# Substitutions in a minibinder against a bacterial acyltransferase domain protein

The target was a bacterial phospholipid/glycerol acyltransferase domain-containing protein.

Target sequence: MIYFISRNILKLLFKIFFRLEIIGAENCPKNGPLIIAPNHESFLDPLIAGFAVPRALNFMARDTLFKNKIFGKILISVNAFPLRRKGADLGAMRLAIDKLRQAKAVLIFPEGTRSKDGSFGSPRAGIGFLAASSGASILPCYIKGSMGALPKGAIFPRFKKISVYVGKALSFDKGSFGKEYYMQIAEKTMTAICELKENSNAYRCHCERTK

Starting binder: MEPAPPGETEAERKARLNRMADALEARMRVVKNRIDELKAEGEEKHAGMIAMLRRMFEALFAEQAPVFMQLEQ

Co-folded model of the target and the binder:
Amino acid sequence: MIYFISRNILKLLFKIFFRLEIIGAENCPKNGPLIIAPNHESFLDPLIAGFAVPRALNFMARDTLFKNKIFGKILISVNAFPLRRKGADLGAMRLAIDKLRQAKAVLIFPEGTRSKDGSFGSPRAGIGFLAASSGASILPCYIKGSMGALPKGAIFPRFKKISVYVGKALSFDKGSFGKEYYMQIAEKTMTAICELKENSNAYRCHCERTK
Amino acid sequence: MEPAPPGETEAERKARLNRMADALEARMRVVKNRIDELKAEGEEKHAGMIAMLRRMFEALFAEQAPVFMQLEQ
Repeated sequence: MIYFISRNILKLLFKIFFRLEIIGAENCPKNGPLIIAPNHESFLDPLIAGFAVPRALNFMARDTLFKNKIFGKILISVNAFPLRRKGADLGAMRLAIDKLRQAKAVLIFPEGTRSKDGSFGSPRAGIGFLAASSGASILPCYIKGSMGALPKGAIFPRFKKISVYVGKALSFDKGSFGKEYYMQIAEKTMTAICELKENSNAYRCHCERTK
Repeated sequence: MEPAPPGETEAERKARLNRMADALEARMRVVKNRIDELKAEGEEKHAGMIAMLRRMFEALFAEQAPVFMQLEQ
């Protein structure tokens, strides 16, 4: 309940100040375990991914982000939960598996970290393990403009346009497993995100030309 | 899950975790191959054994979770 209230308030603010545009939201599966897999360029990306889909989105955020009580409360209101940063934090993937076993939507960045310059990082096998073990579909997303709106290290946002492109859900063969297979899933996910990026540039050029 | 050796380096830790993941994957492969063999002989004929082996496969999958959790840190 509180998630959708907080999300819709924040989504409206983003529509006003960042001219938020969401393309392909109808591609999101309505039910079943789902991994939402966007590129990652900004602290804003988890919120933006949550605006792009009609489902409640669960994501893990660094526990250090919860040190500020006001910001921490905002994160909790949008289903963020703290992830301990120490090397003994064994809970992050287990929590993701538990959410997926409950047929919920989980946010996973296939690159693992934020991009420094907007380029895509190497995919990591963890998203593939989650998909294979849970049977979840992967919904690739491309977030455009969030780095320009809140660059890494910045405190104050710039009111630039943010667009989100939601791709077709990816499904994977039942019964397949193994580290090589998990990496193949991760690579297919990154390829889908790259294709969304390429299509977003072609669509934008075409739209600008025809106006 | 076995406890980490004292004084373990990050490289040694990753090597240990990868060996554990590989061992679990090898066991999963054996179970999967056996399921496939029994299905080829007759799925209804071997339904009970196939069900048992699927439960073993899922248990091995679950054992991989903490290994990948630690590797992704």

All structures and effects on binding were computed rather than measured.

## Gln64 to Phe

Given Gln64 to Phe, the model expected greatly improved binding. On the binder's second helix, glutamine had rested against target Phe129 and hydrogen-bonded to Tyr182. Phenylalanine instead lay against target Lys179 and Tyr182, whose hydrocarbon stem and ring plausibly suited an aromatic neighbour. This candidate became the baseline.

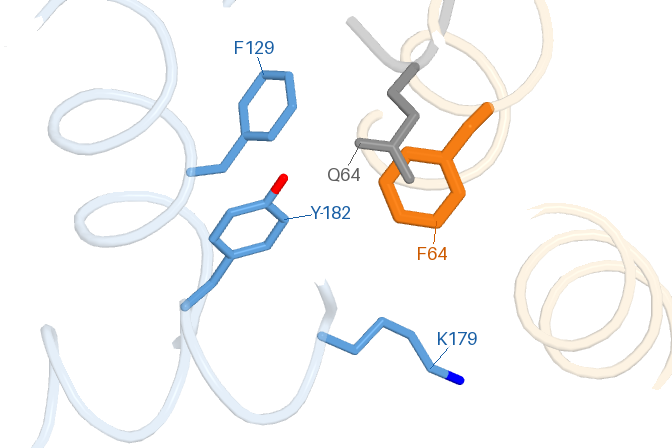
Gln64 to Phe, with the old side chain gray, the new one orange, and target Phe129, Lys179 and Tyr182 blue. Each close-up shows one of several predicted models, with close polar atoms joined by dashes; only those that persist from model to model count as bonds in the text.

## Ala65 to Leu

The Ala65 to Leu candidate showed a large loss in predicted affinity. Alanine had touched only target Phe129, while leucine also reached Leu90, Met93 and Ile97. However, neighbouring binder Phe64 lost its contacts with target Lys179 and Tyr182, suggesting that the extra bulk was accommodated at their expense. The baseline stood.

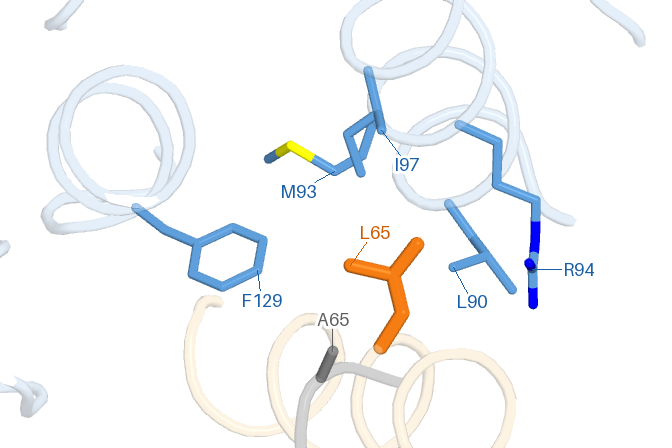
Ala65 to Leu, with target Leu90, Met93, Arg94, Ile97 and Phe129.

## Phe64 to Thr

Compared with the baseline, Phe64 to Thr produced looser predicted binding. Threonine touched target Phe129 in place of Lys179 and Tyr182, and was probably too short to replace the ring in this arrangement. Phenylalanine stayed.

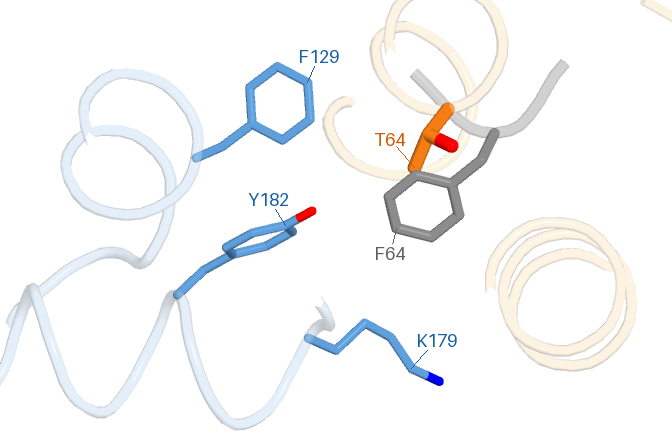
Phe64 to Thr, with target Phe129, Lys179 and Tyr182.

## Arg29 to Gln and Phe61 to Lys

Under Arg29 to Gln and Phe61 to Lys, computed affinity fell. Position 29, on the first helix, kept its contact with target Phe177. On the second helix, Phe61 had leaned on target Phe129, whereas lysine only grazed Ser133 and Tyr182. Trading a nonpolar contact for a charge may have hurt, though neither substitution was tested alone. Both were dropped.

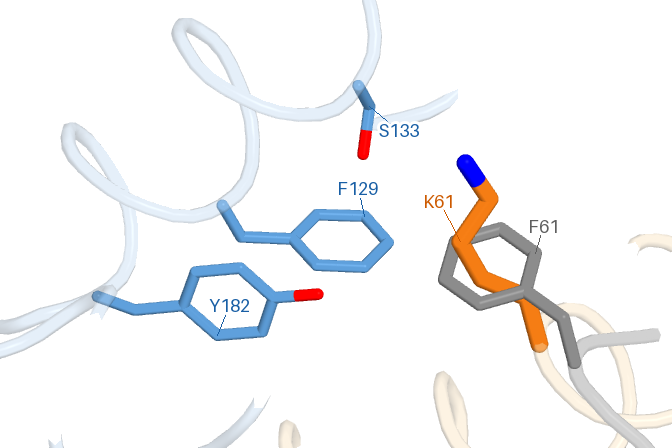
Phe61 to Lys, with target Phe129, Ser133 and Tyr182.

## Asp22 to Trp and Phe61 to Met

With Asp22 to Trp and Phe61 to Met, the model expected sharply diminished binding. Asp22, on the first helix, had formed a salt bridge with target Lys179, and Phe61 had met target Phe129. The candidate could not be placed reliably, so there were no new contacts to explain the loss, and it was set aside.

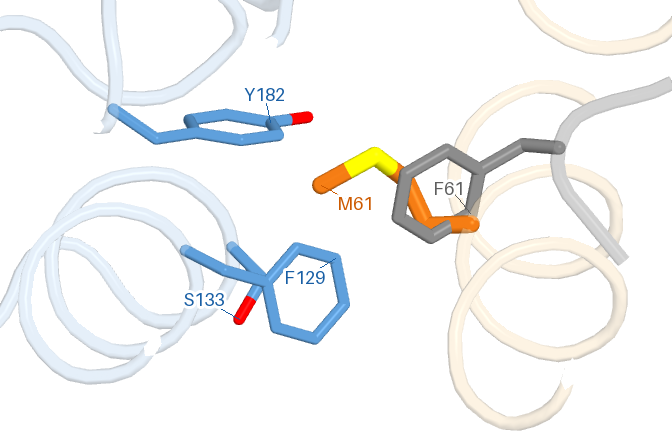
Phe61 to Met, with target Phe129, Ser133 and Tyr182.

## Phe61 to Val and Ala65 to Leu

Combining Phe61 to Val with Ala65 to Leu gave a gain in predicted affinity. Valine kept target Phe129 and added Ile97, while leucine extended from Phe129 to Leu90, Met93, Arg94 and Ile97. The binder shifted: its Asp22 and Glu25 lost their polar links to target Lys179, and Glu25 hydrogen-bonded to target Tyr182.

Since Leu65 alone had done much harm, the smaller residue one turn away probably let it settle into this largely hydrophobic patch. Both substitutions joined Phe64 in the baseline.

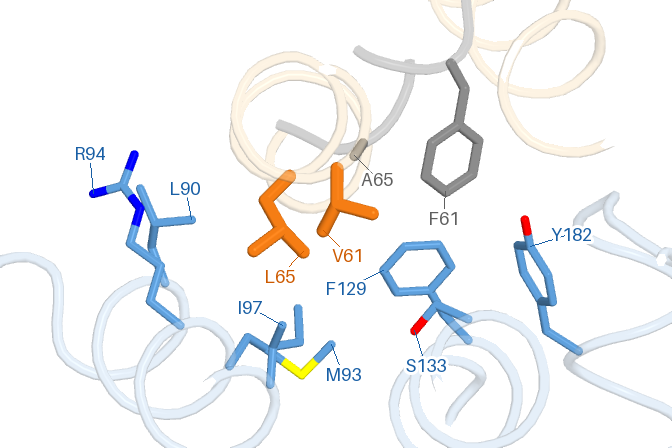
Phe61 to Val and Ala65 to Leu, with target residues including Leu90, Met93, Ile97 and Phe129.

## Asn33 to Asp

Asn33 to Asp produced predicted binding about equal to the baseline's. On the first helix, asparagine had only brushed target Gly175, and aspartate made no lasting contact, consistent with a peripheral position. It was not kept.

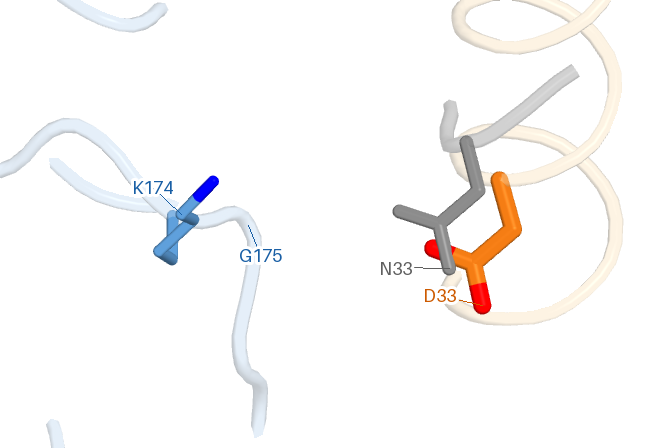
Asn33 to Asp, with target Lys174 and Gly175.

## Arg29 to Ser

Under Arg29 to Ser, modelled affinity hardly moved. Arginine had hydrogen-bonded to the backbone of target Gly175 and Phe177. Serine kept the Gly175 bond and still touched Phe177, so this loop apparently did not need a long, charged partner. The baseline retained arginine.

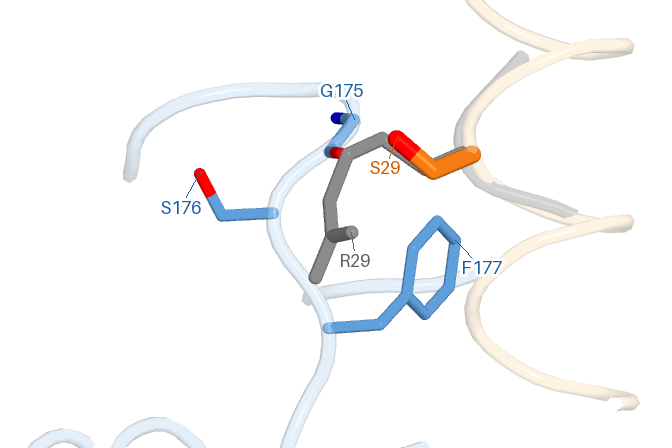
Arg29 to Ser, with target Gly175, Ser176 and Phe177.

## Phe64 to Thr alongside Val61 and Leu65

Given Phe64 to Thr on this baseline, the model expected improved binding. In the shifted binder, Phe64 lay against target Phe129 rather than Lys179 and Tyr182, and threonine preserved that contact. Binder Val61 also gained target Ser133. The ring had perhaps lost its earlier job, leaving a smaller residue the easier fit. Thr64 was carried forward.

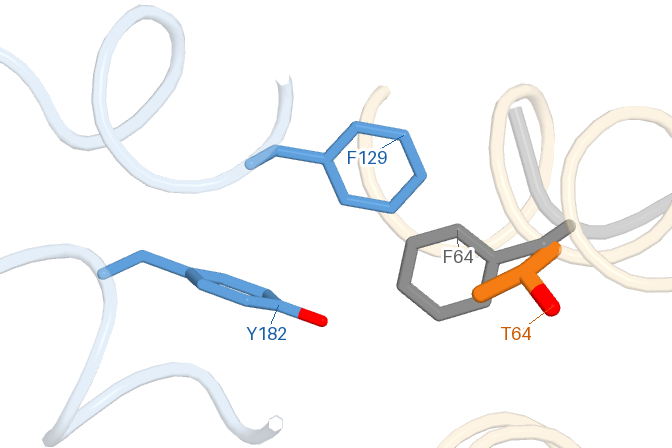
Phe64 to Thr, with target Phe129 and Tyr182.

## Met69 to Arg and Glu72 to Val

The candidate with Met69 to Arg and Glu72 to Val, near the second helix's end, lost predicted affinity. Methionine had touched target Asp89, Leu90 and Met93. Arginine formed a salt bridge with Asp89 but lost Leu90 and approached the target's like-charged Arg124. Valine touched target Lys179 without glutamate's salt bridge to it. Either substitution could have been responsible, and neither was kept.

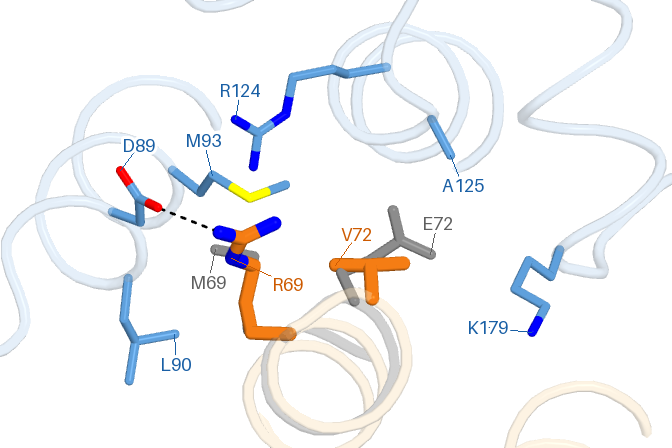
Met69 to Arg and Glu72 to Val, with target residues including Asp89, Leu90, Arg124 and Lys179.

## Glu25 to Met and Glu58 to Trp

Glu25 to Met with Glu58 to Trp produced far looser predicted binding. Methionine lost glutamate's hydrogen bond to target Tyr182 and its contact with Phe177. On the second helix, tryptophan replaced a salt bridge to target Arg101 with packing against Ile97, Leu100, Arg101 and Ser134. The binder shifted, and its Leu65 lost target Leu90 and Arg94. Lost polar bonds or added bulk may have disturbed the fit, and the pair was discarded.

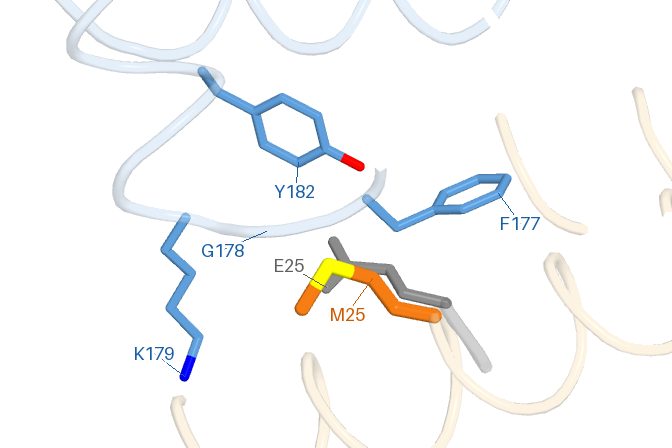
Glu25 to Met, with target Phe177, Gly178, Lys179 and Tyr182.

## Glu58 to Arg

Under Glu58 to Arg, computed affinity stayed about level. Arginine still lay against target Arg101, but like charges now replaced the salt bridge. That bridge therefore seemed to contribute little, as often happens when water screens charges. Glutamate remained.

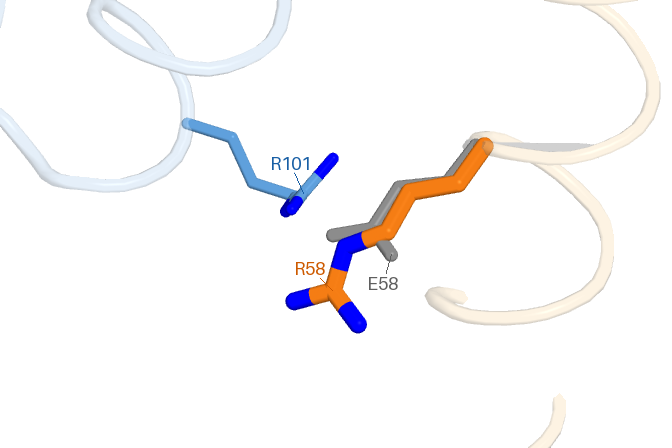
Glu58 to Arg, with target Arg101.

## Phe68 to Met

With Phe68 to Met, the model expected diminished binding. From the second helix, the ring had spanned target Ala125, Gly126, Phe129 and Tyr182. Methionine kept both aromatic partners and added Lys179, but lost Ala125 and Gly126. A flat ring probably covered those small residues better than a flexible chain. The baseline was unchanged.

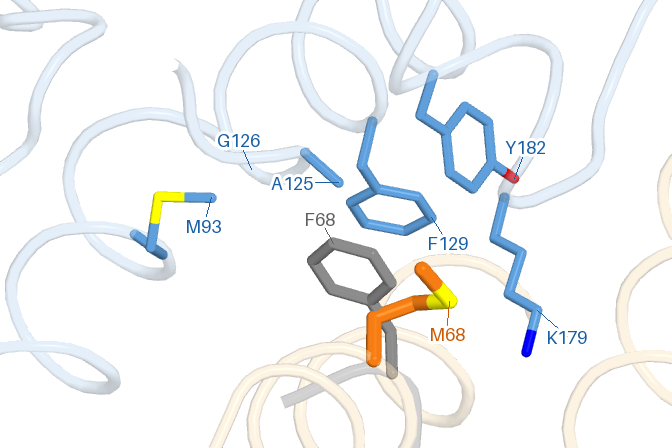
Phe68 to Met, with target residues including Ala125, Gly126, Phe129 and Tyr182.

## Glu58 to Thr and Phe68 to Leu

The Glu58 to Thr and Phe68 to Leu candidate showed a large loss in predicted affinity. Threonine touched target Arg101 without a salt bridge, while leucine lost target Ala125 and Gly126. Position 58 had tolerated charge reversal, making the missing ring the likelier cause, although this pair could not establish that. Both were dropped.

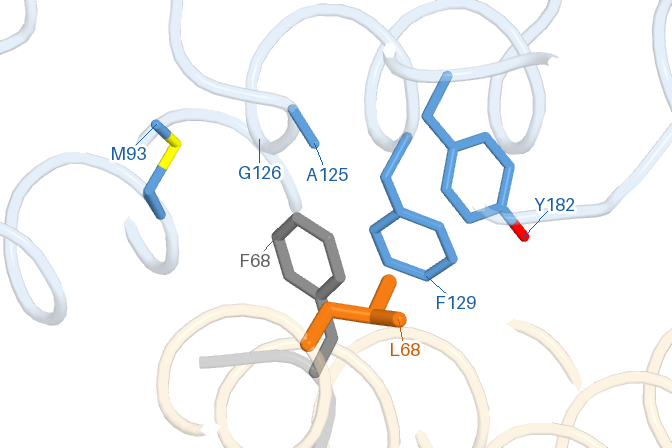
Phe68 to Leu, with target Met93, Ala125, Gly126, Phe129 and Tyr182.

## Leu65 to Ser

Against the baseline, Leu65 to Ser produced much looser predicted binding. Leucine had linked the target's Leu90, Met93, Arg94 and Ile97 patch to Phe129. No dependable complex emerged with serine, but a small polar side chain would presumably leave that greasy surface uncovered. Leucine stayed.

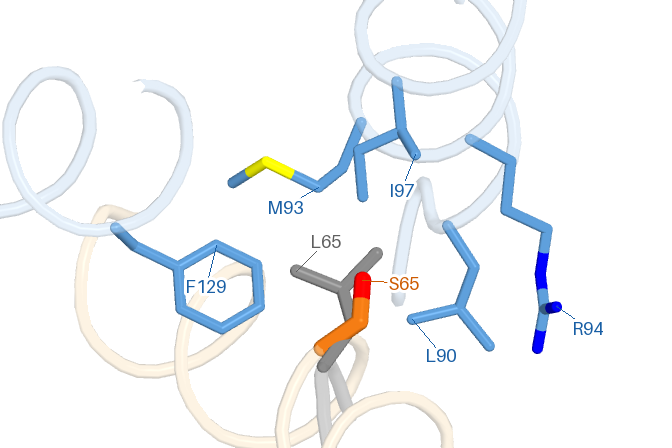
Leu65 to Ser, with target Leu90, Met93, Arg94, Ile97 and Phe129.

## Arg29 to Ala and Glu58 to Met

Under Arg29 to Ala and Glu58 to Met, modelled affinity was essentially unchanged. Alanine still touched target Phe177, and methionine stayed against target Arg101 without the salt bridge. This again suggested that neither binder charge was essential. The pair was not adopted.

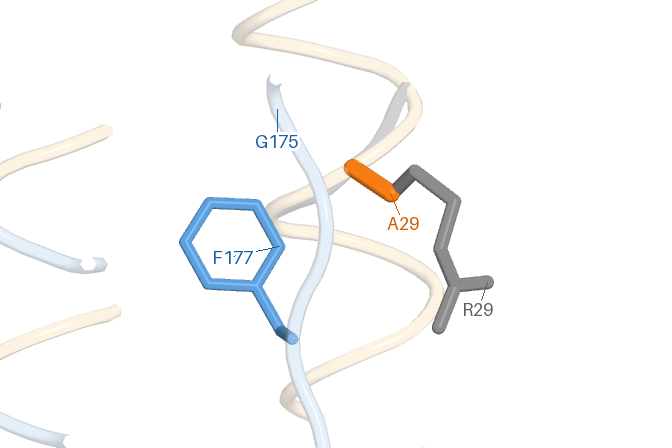
Arg29 to Ala, with target Gly175 and Phe177.

## Asp36 to Arg and Phe68 to Ile

Given Asp36 to Arg and Phe68 to Ile, the model expected weaker binding. Position 36, on the first helix, had no stable target contact before or after. Isoleucine kept target Phe129 and Tyr182 but lost Ala125 and Gly126, making it the more plausible cause. As with the other Phe68 replacements, binder Glu72 also lost its salt bridge to target Lys179. Neither substitution was kept.

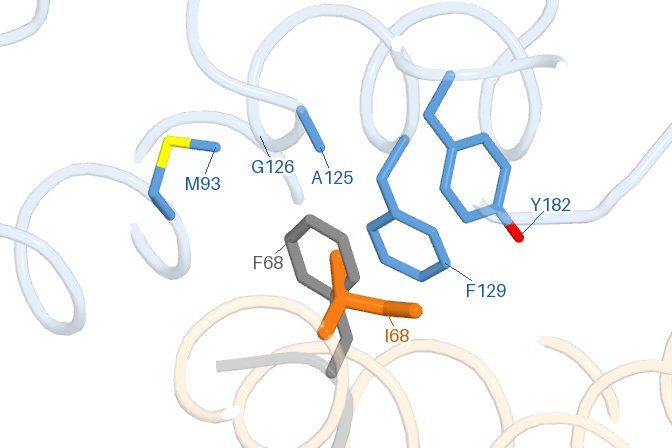
Phe68 to Ile, with target Met93, Ala125, Gly126, Phe129 and Tyr182.

## The resulting design and what the predictions favored

The best design carried Phe61 to Val, Gln64 to Thr and Ala65 to Leu. Its interface was confidently modelled, and its predicted binding was far better than the starting binder's.

Final binder: MEPAPPGETEAERKARLNRMADALEARMRVVKNRIDELKAEGEEKHAGMIAMLRRMFEALVAETLPVFMQLEQ

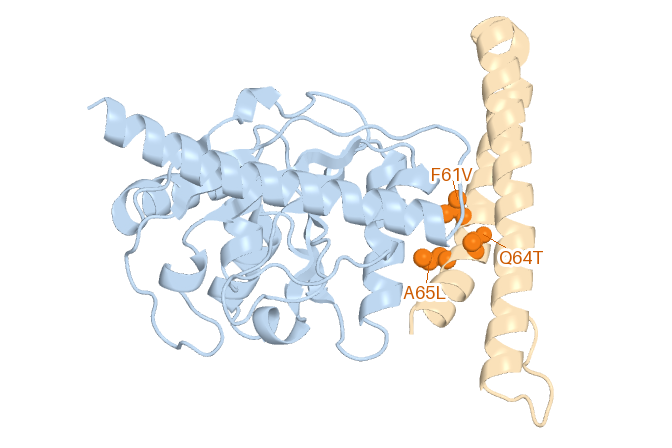
The final complex, with the target pale blue, the binder pale orange, and the substituted Val61, Thr64 and Leu65 side chains as orange spheres.

The predictions favored a largely nonpolar second-helix face around target Phe129. That meant leucine at binder position 65 reaching target Leu90, Met93 and Ile97, compact valine at 61 beside it, and phenylalanine at 68 covering target Ala125, Gly126 and Tyr182. Position 64 depended on its neighbours, with threonine preferred over phenylalanine only once Val61 and Leu65 were present.

The binder's first helix lay along target Phe177. Binder Glu25, Met69 and Glu72 looked worth preserving, although they were only changed in pairs, while positions 29, 33 and 58 tolerated changes in charge. The predictions argued against shrinking Leu65 to a polar residue, replacing the Phe68 ring with an aliphatic chain, or introducing Leu65 while bulky Phe61 remained.